# Editing a nanobody against an Acidobacteriota SHSP domain-containing protein

Target sequence, possibly one domain of the protein: MEQKKGTPASEAAASVERVTEPKATIKIEGQEFELDAALAQEDKTLKVVLQPHFASVENANITREVKEGKLTVTIVKRAQHKGAR

Starting nanobody: QVQLVESGGGLVQAGGSLRLSCAASGRTFDINRIGWFRQAPGKEREIVGAIILDIDLKYYADSVRGRVTISRDYAQNTVYLQMNSLKPEDTAVYYCAAGRDSRGPFMQDSDSYLYWGQGTQVTVSS

This is the structural model for those sequences.
Amino acid sequence: MEQKKGTPASEAAASVERVTEPKATIKIEGQEFELDAALAQEDKTLKVVLQPHFASVENANITREVKEGKLTVTIVKRAQHKGAR
Amino acid sequence: QVQLVESGGGLVQAGGSLRLSCAASGRTFDINRIGWFRQAPGKEREIVGAIILDIDLKYYADSVRGRVTISRDYAQNTVYLQMNSLKPEDTAVYYCAAGRDSRGPFMQDSDSYLYWGQGTQVTVSS
């Protein structure tokens, strides 16, 4: 007897298409870089790789888009509204 | 303490390709950034592209993006600049430069590079 229950998608693999290109585009601090896609697919790995070179990555919003198999990662420093004096 | 030698320059027709080499020697163990710059007569030196070596993070200037590729040979301590679809405006002396800086992401800032090669001439005829 086999019964399978649908597992809720606890990992939302939401709008990210499959990555087939080996290089990803990284947009950070107003610049555009190329990085191996394997390093760019998860926030934890990407932050470890980039943190020694880009301090802003620690408090950044990270979004991903895949078009025609090419991953683009956009990293934007979170706005600090309250202390602008 | 670090010596950089460019090679691979020359005369090529528009639409052609060249591969430049930057061979590093000396005390290279703490070098973590290689940049390629170019300077045409009467113009300021400008970035072409750069690489942060430990993570293979690459930067390309907008004027060459899609036409150039940086790669390297770990065994020979050499970084390459492959240039395709060359245009007459790519005519310049090309320099490689090396830095230690693992911080400061502005690859175009020539002040972050400590060592410079002598340059190799690239001439693209129409």

The site on this SHSP domain-containing protein spans strands (K23 and Q31 to L35), helical residues (L39, V49, L50) and loops (E29, P52, H53, F54). The nanobody meets it through its CDR2 and CDR3 loops. Numbering is sequential along each chain and follows no antibody scheme.

All structures and binding effects described here are computed, and none is measured. Each trial edits the incumbent, the best design so far. Residues belong to the binder unless marked as the target's.

## CDR2 along the target strand

Trial 1. What does K58Y do to the starting design?

Prediction: The edit is favored by the calculation and gives the new incumbent. K58 makes a backbone hydrogen bond with target E34 but puts its positive charge near target K23. Tyrosine keeps the bond and removes the charge, which may be what helps in this particular setting.

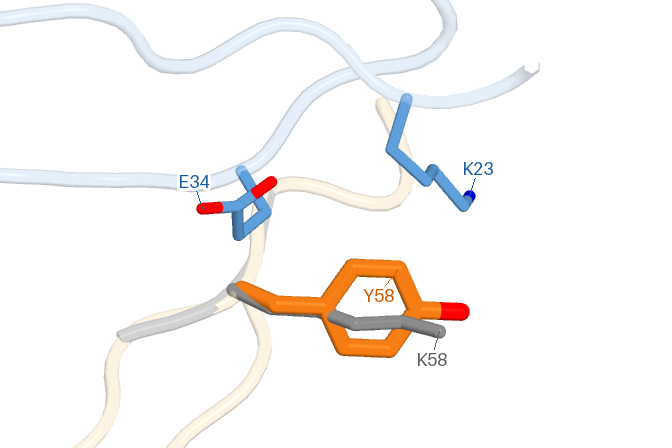
K58Y beside target K23 and E34, with the old side chain in gray, the new one in orange and target residues in blue. Only one of the repeated predictions is pictured each time, with dashes for its possible hydrogen bonds; the text goes by what most predictions agree on, which may be fewer bonds.

Trial 2. How does D56M/Y58R/M107V fare?

Prediction: It is less likely to bind, by the model, so the incumbent stays. Position 56 only grazes target E34 and L35 with either side chain. R58 keeps the backbone bond but returns a positive charge near target K23, while in CDR3 the shorter V107 loses methionine's contact with target F33. Their effects cannot be separated.

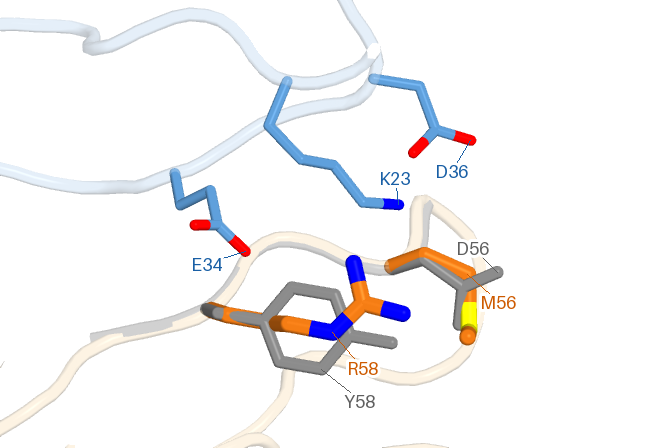
Y58R and D56M with target K23, E34 and D36.

## CDR2 at the hydrophobic patch

Trial 3. What follows from L57F?

Prediction: The calculation strongly disfavors it. L57 nestles among target F33, L35, L50 and F54, whereas the phenylalanine variant cannot be placed reliably. Both side chains are hydrophobic, so this spot probably selects for size and shape too.

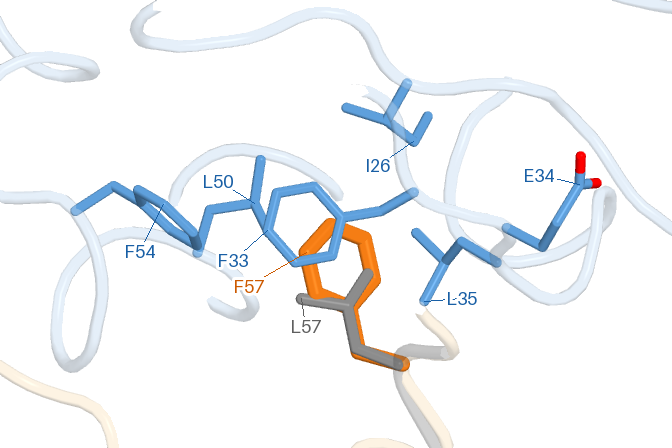
L57F among target F33, L35, L50 and F54.

Trial 4. How does I55M compare with the incumbent?

Prediction: Binding becomes far less likely, by the model. I55 rests against target V49 and H53, and with methionine no dependable arrangement of the complex emerges. Isoleucine's compact, beta-branched shape may fit in a way that a long, flexible chain cannot.

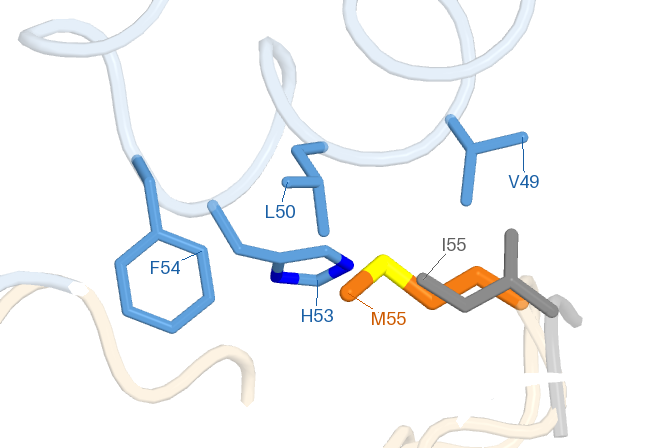
I55M with target V49, L50, H53 and F54.

## CDR2 and CDR3 around the target's H53 loop

Trial 5. What is the effect of L57E/R103I?

Prediction: The pair is heavily disfavored by the calculation. In the incumbent, L57 lies in the hydrophobic patch and R103 of CDR3 touches target A55; the variant's placement is uncertain. Burying a carboxylate among nonpolar side chains is a plausible cost, though R103I may contribute.

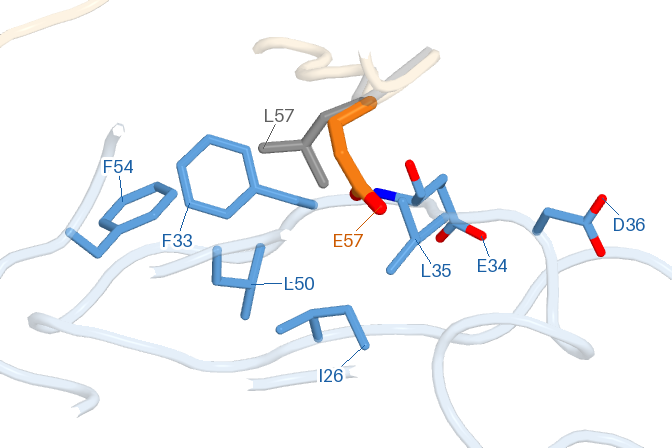
L57E, laid onto the earlier design's pose, with target F33, L35, L50 and F54.

Trial 6. Where does Y59A/R103Q/Q108E leave the design?

Prediction: The model makes it much less likely to bind. A59 still touches target F33, but has no ring to offer. Position 103 trades target A55 for P52 and H53, and E108 loses glutamine's hydrogen bond to target Q31. M107 also leaves target F33, so thinner cover of that ring is one possible cause.

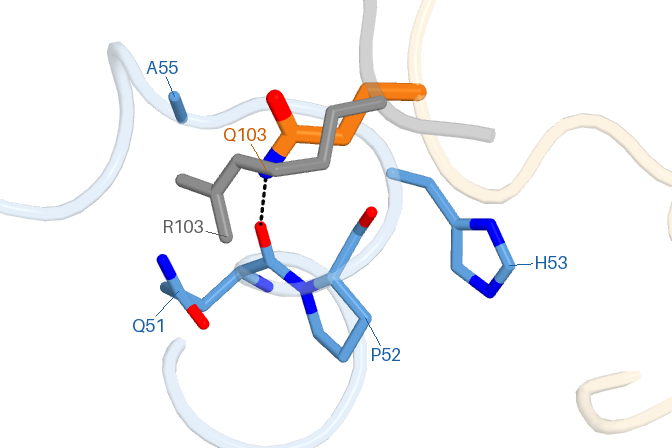
R103Q with target Q51, P52, H53 and A55.

Trial 7. What happens with I52S/I55F/L57N?

Prediction: This set is strongly disfavored by the calculation. The three original CDR2 side chains together cover target H53, V49 and the patch around F33, and without them the model finds no convincing placement. Two turn polar and one gains a bulky ring, which probably spoils a closely fitted nonpolar surface.

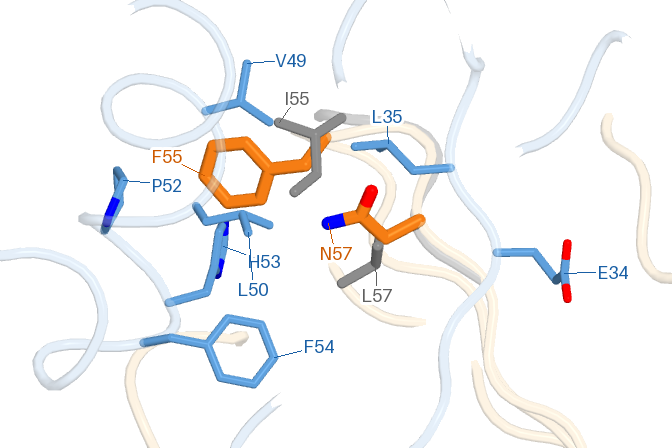
L57N and I55F, laid onto the earlier design's pose, with target L35, V49, L50, H53 and F54.

Trial 8. How does the design respond to I52E/P105Q?

Prediction: By the model, it is far less likely to bind. E52 still lies against target H53, but brings a charge to a formerly nonpolar position. Q105 gives up proline's contact with target F54, and L57 loses that ring too. New packing of Y58 against target E34 apparently does not compensate.

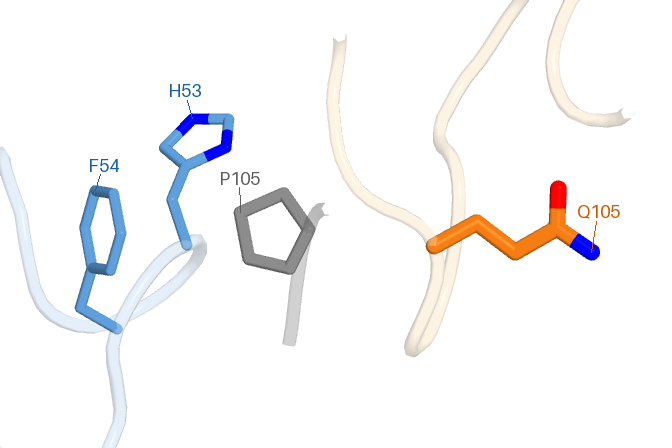
P105Q with target H53 and F54.

## The strand pairing and its neighbors

Trial 9. What does D54Y/Y58F/S102F change?

Prediction: The calculation is about indifferent, and the incumbent stays. Y54 loses aspartate's hydrogen bond to target H53, while F58 keeps the backbone bond to target E34 and also leans against it. S102 only brushes target P52 and H53, and F102 finds no lasting contact. The changes may offset one another, or each may matter little.

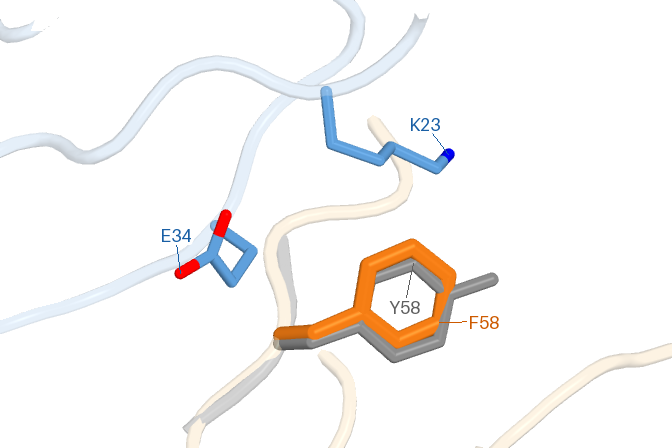
Y58F with target K23 and E34.

Trial 10. What is the outcome of Y58N/Y59K?

Prediction: The calculation disfavors it by a wide margin. The incumbent's Y58 pairs with the backbone of target E34 and Y59 lies on target F33, but the variant has no trustworthy placement. Lysine may be a poor partner for that ring, although neither edit is isolated.

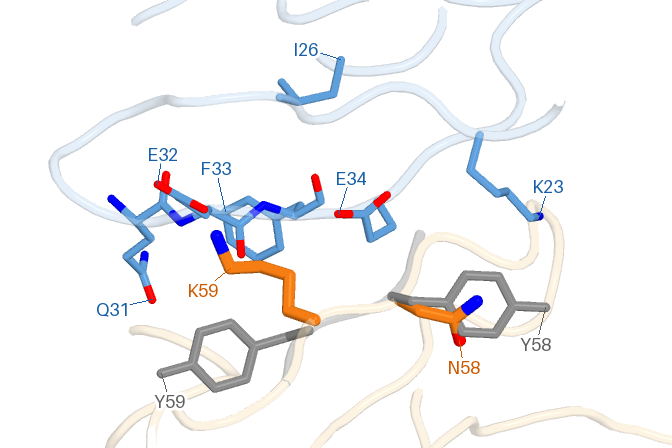
Y59K and Y58N, laid onto the earlier design's pose, with target K23, E32, F33 and E34.

Trial 11. How does I55Y/Y59N turn out?

Prediction: Binding is much less likely, by the model. Y55 keeps target V49 but exchanges H53 for L39. N59 stays on target F33 and bonds to the backbone of target E32, and Y58 gains packing against target K23 and E34. Target H53 loses a hydrogen bond from D101 and gains one from the S102 backbone. The contacts alone do not explain so large a drop, though trial 4 makes the loss of isoleucine a suspect.

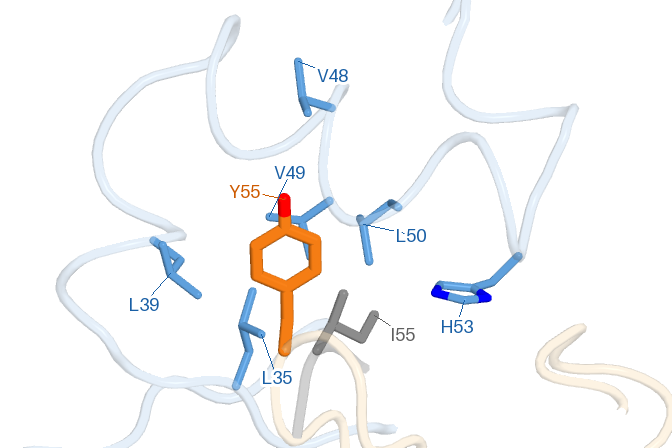
I55Y with target L35, L39, V49 and H53.

## Contacts with target H53 and E34

Trial 12. What comes of D54S/P105S?

Prediction: The pair is favored by the calculation and joins Y58 in the incumbent. S54 loses aspartate's hydrogen bond and only skims target H53, while S105 trades proline's packing on target F54 for glancing contact with E29, Q31 and F54. Y58 gains packing against target E34, and the S102 backbone replaces D101 in bonding to target H53. Those shifts also occur in trial 11, so the contacts leave this gain unexplained.

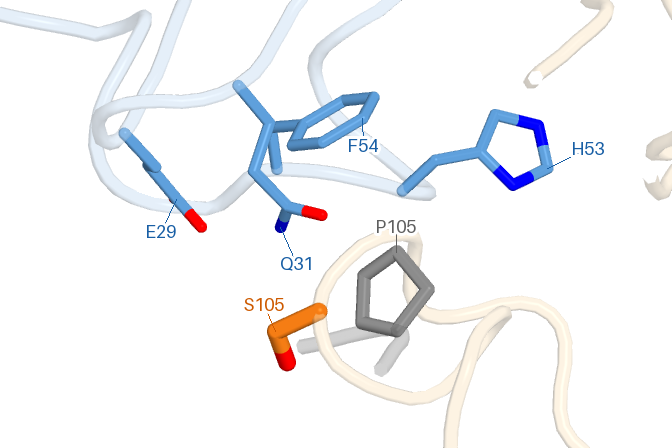
P105S with target E29, Q31, H53 and F54.

Trial 13. How does I52L/Y58T/S110I fare?

Prediction: The variant is more likely to bind, by the model, and all three edits carry forward. L52 keeps isoleucine's contact with target H53. T58 retains the backbone pairing with target E34 and, in place of tyrosine's packing, bonds its hydroxyl to that residue's backbone. Position 110 has no stable contact before or after. S54 now bonds to target H53 and I55 reaches target L35, suggesting a better-seated CDR2, though no single edit can be credited.

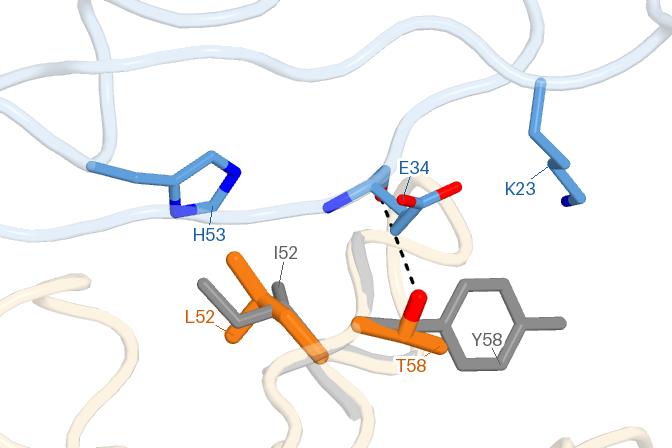
Y58T and I52L with target K23, E34 and H53.

Trial 14. What does T58R do?

Prediction: Binding is about equally likely, by the model, and T58 stays. Arginine loses the hydroxyl's bond and sits near target K23, yet keeps the backbone pairing with target E34. Neither the extra bond nor the like charge seems decisive here, so repulsion is at most a partial explanation of trials 1 and 2.

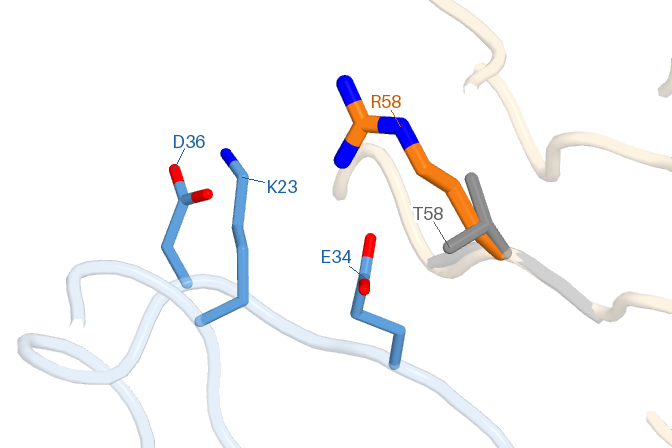
T58R with target K23, E34 and D36.

Trial 15. What results from I55L/T58F/Q108S?

Prediction: The combination is sharply disfavored by the calculation. L55 holds target L35 and V49 but lets go of H53, which also loses its hydrogen bonds with S54, S102 and G104. S108 lacks glutamine's bond to target Q31. F58 keeps the backbone pairing and rests against target K23 and E34, without threonine's extra bond. The broad retreat from target H53 is a likely cause.

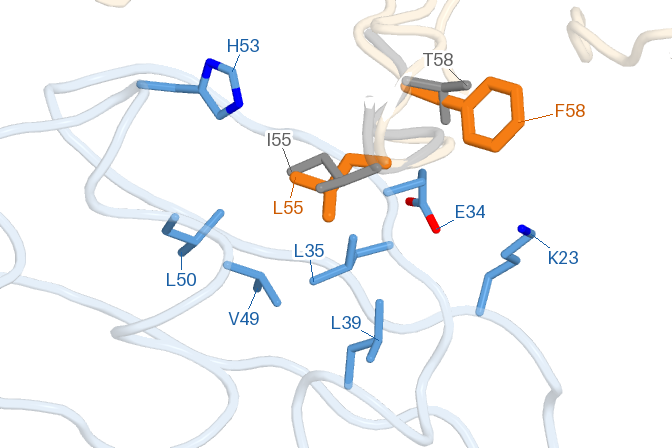
I55L and T58F with target K23, E34, L35, V49 and H53.

Trial 16. How does Y59F/G104L/Q108E compare?

Prediction: The calculation shows no clear preference, and the incumbent is kept. F59 stays on target F33, and E108 preserves the hydrogen bond to target Q31. L104 keeps glycine's backbone bond to target H53 and adds packing on F33, H53 and F54, while S102 gains a bond to target H53. However, L57 leaves target F54 and T58 loses its side-chain bond, so gains and losses may cancel.

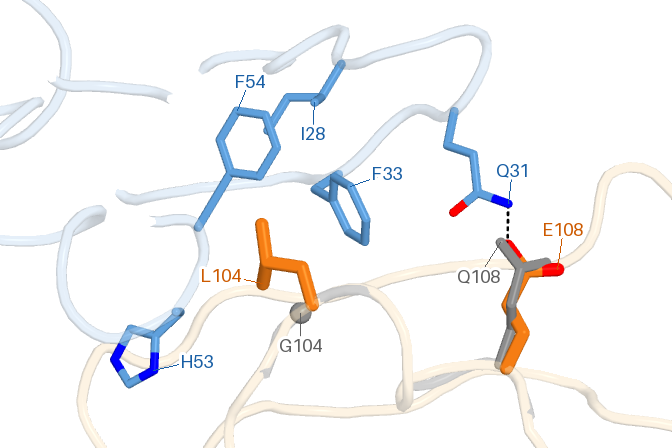
G104L and Q108E with target Q31, F33, H53 and F54.

## The whole interface

The best design overall comes from trial 13: QVQLVESGGGLVQAGGSLRLSCAASGRTFDINRIGWFRQAPGKEREIVGAILLSIDLTYYADSVRGRVTISRDYAQNTVYLQMNSLKPEDTAVYYCAAGRDSRGSFMQDIDSYLYWGQGTQVTVSS

It differs from the start by I52L/D54S/K58T/P105S/S110I and is far more likely to bind, by the model, with a confidently predicted interface.

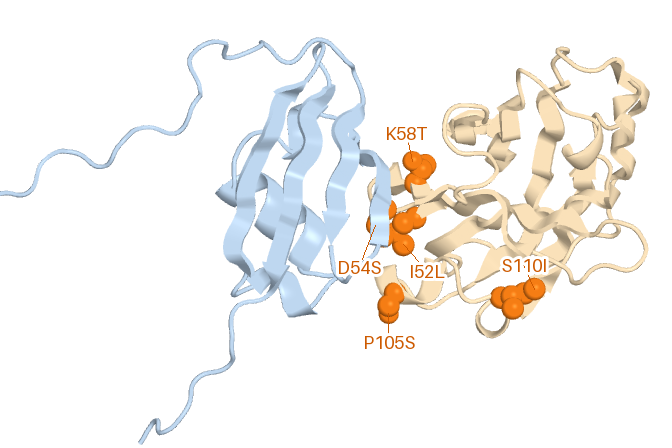
The final complex, with the target in pale blue, the binder in pale orange and side chains that differ from the start as orange spheres.

The predictions favor a closely fitted aliphatic surface on CDR2: L52 on target H53, I55 on target L35, V49 and H53, and L57 on target F33, L35 and F54. Every variant that replaces I55 or L57 is strongly disfavored, even the single hydrophobic swaps.

Along the strand, they favor backbone pairing between position 58 and target E34, with several side chains tolerated and threonine in the best design. Position 59 appears to want an aromatic ring against target F33, which M107 also covers. Framework residues Y60 and R65 add contacts with target E34 and E32, respectively.

The favored design also surrounds target H53 with hydrogen bonds from S54 and the backbones of S102 and G104, and offers target Q31 a polar partner in Q108. The predictions argue against reshaping I55 or L57 and, on the weaker evidence of combined edits, against polar residues at 52, losing the ring at 59 or pulling away from target H53.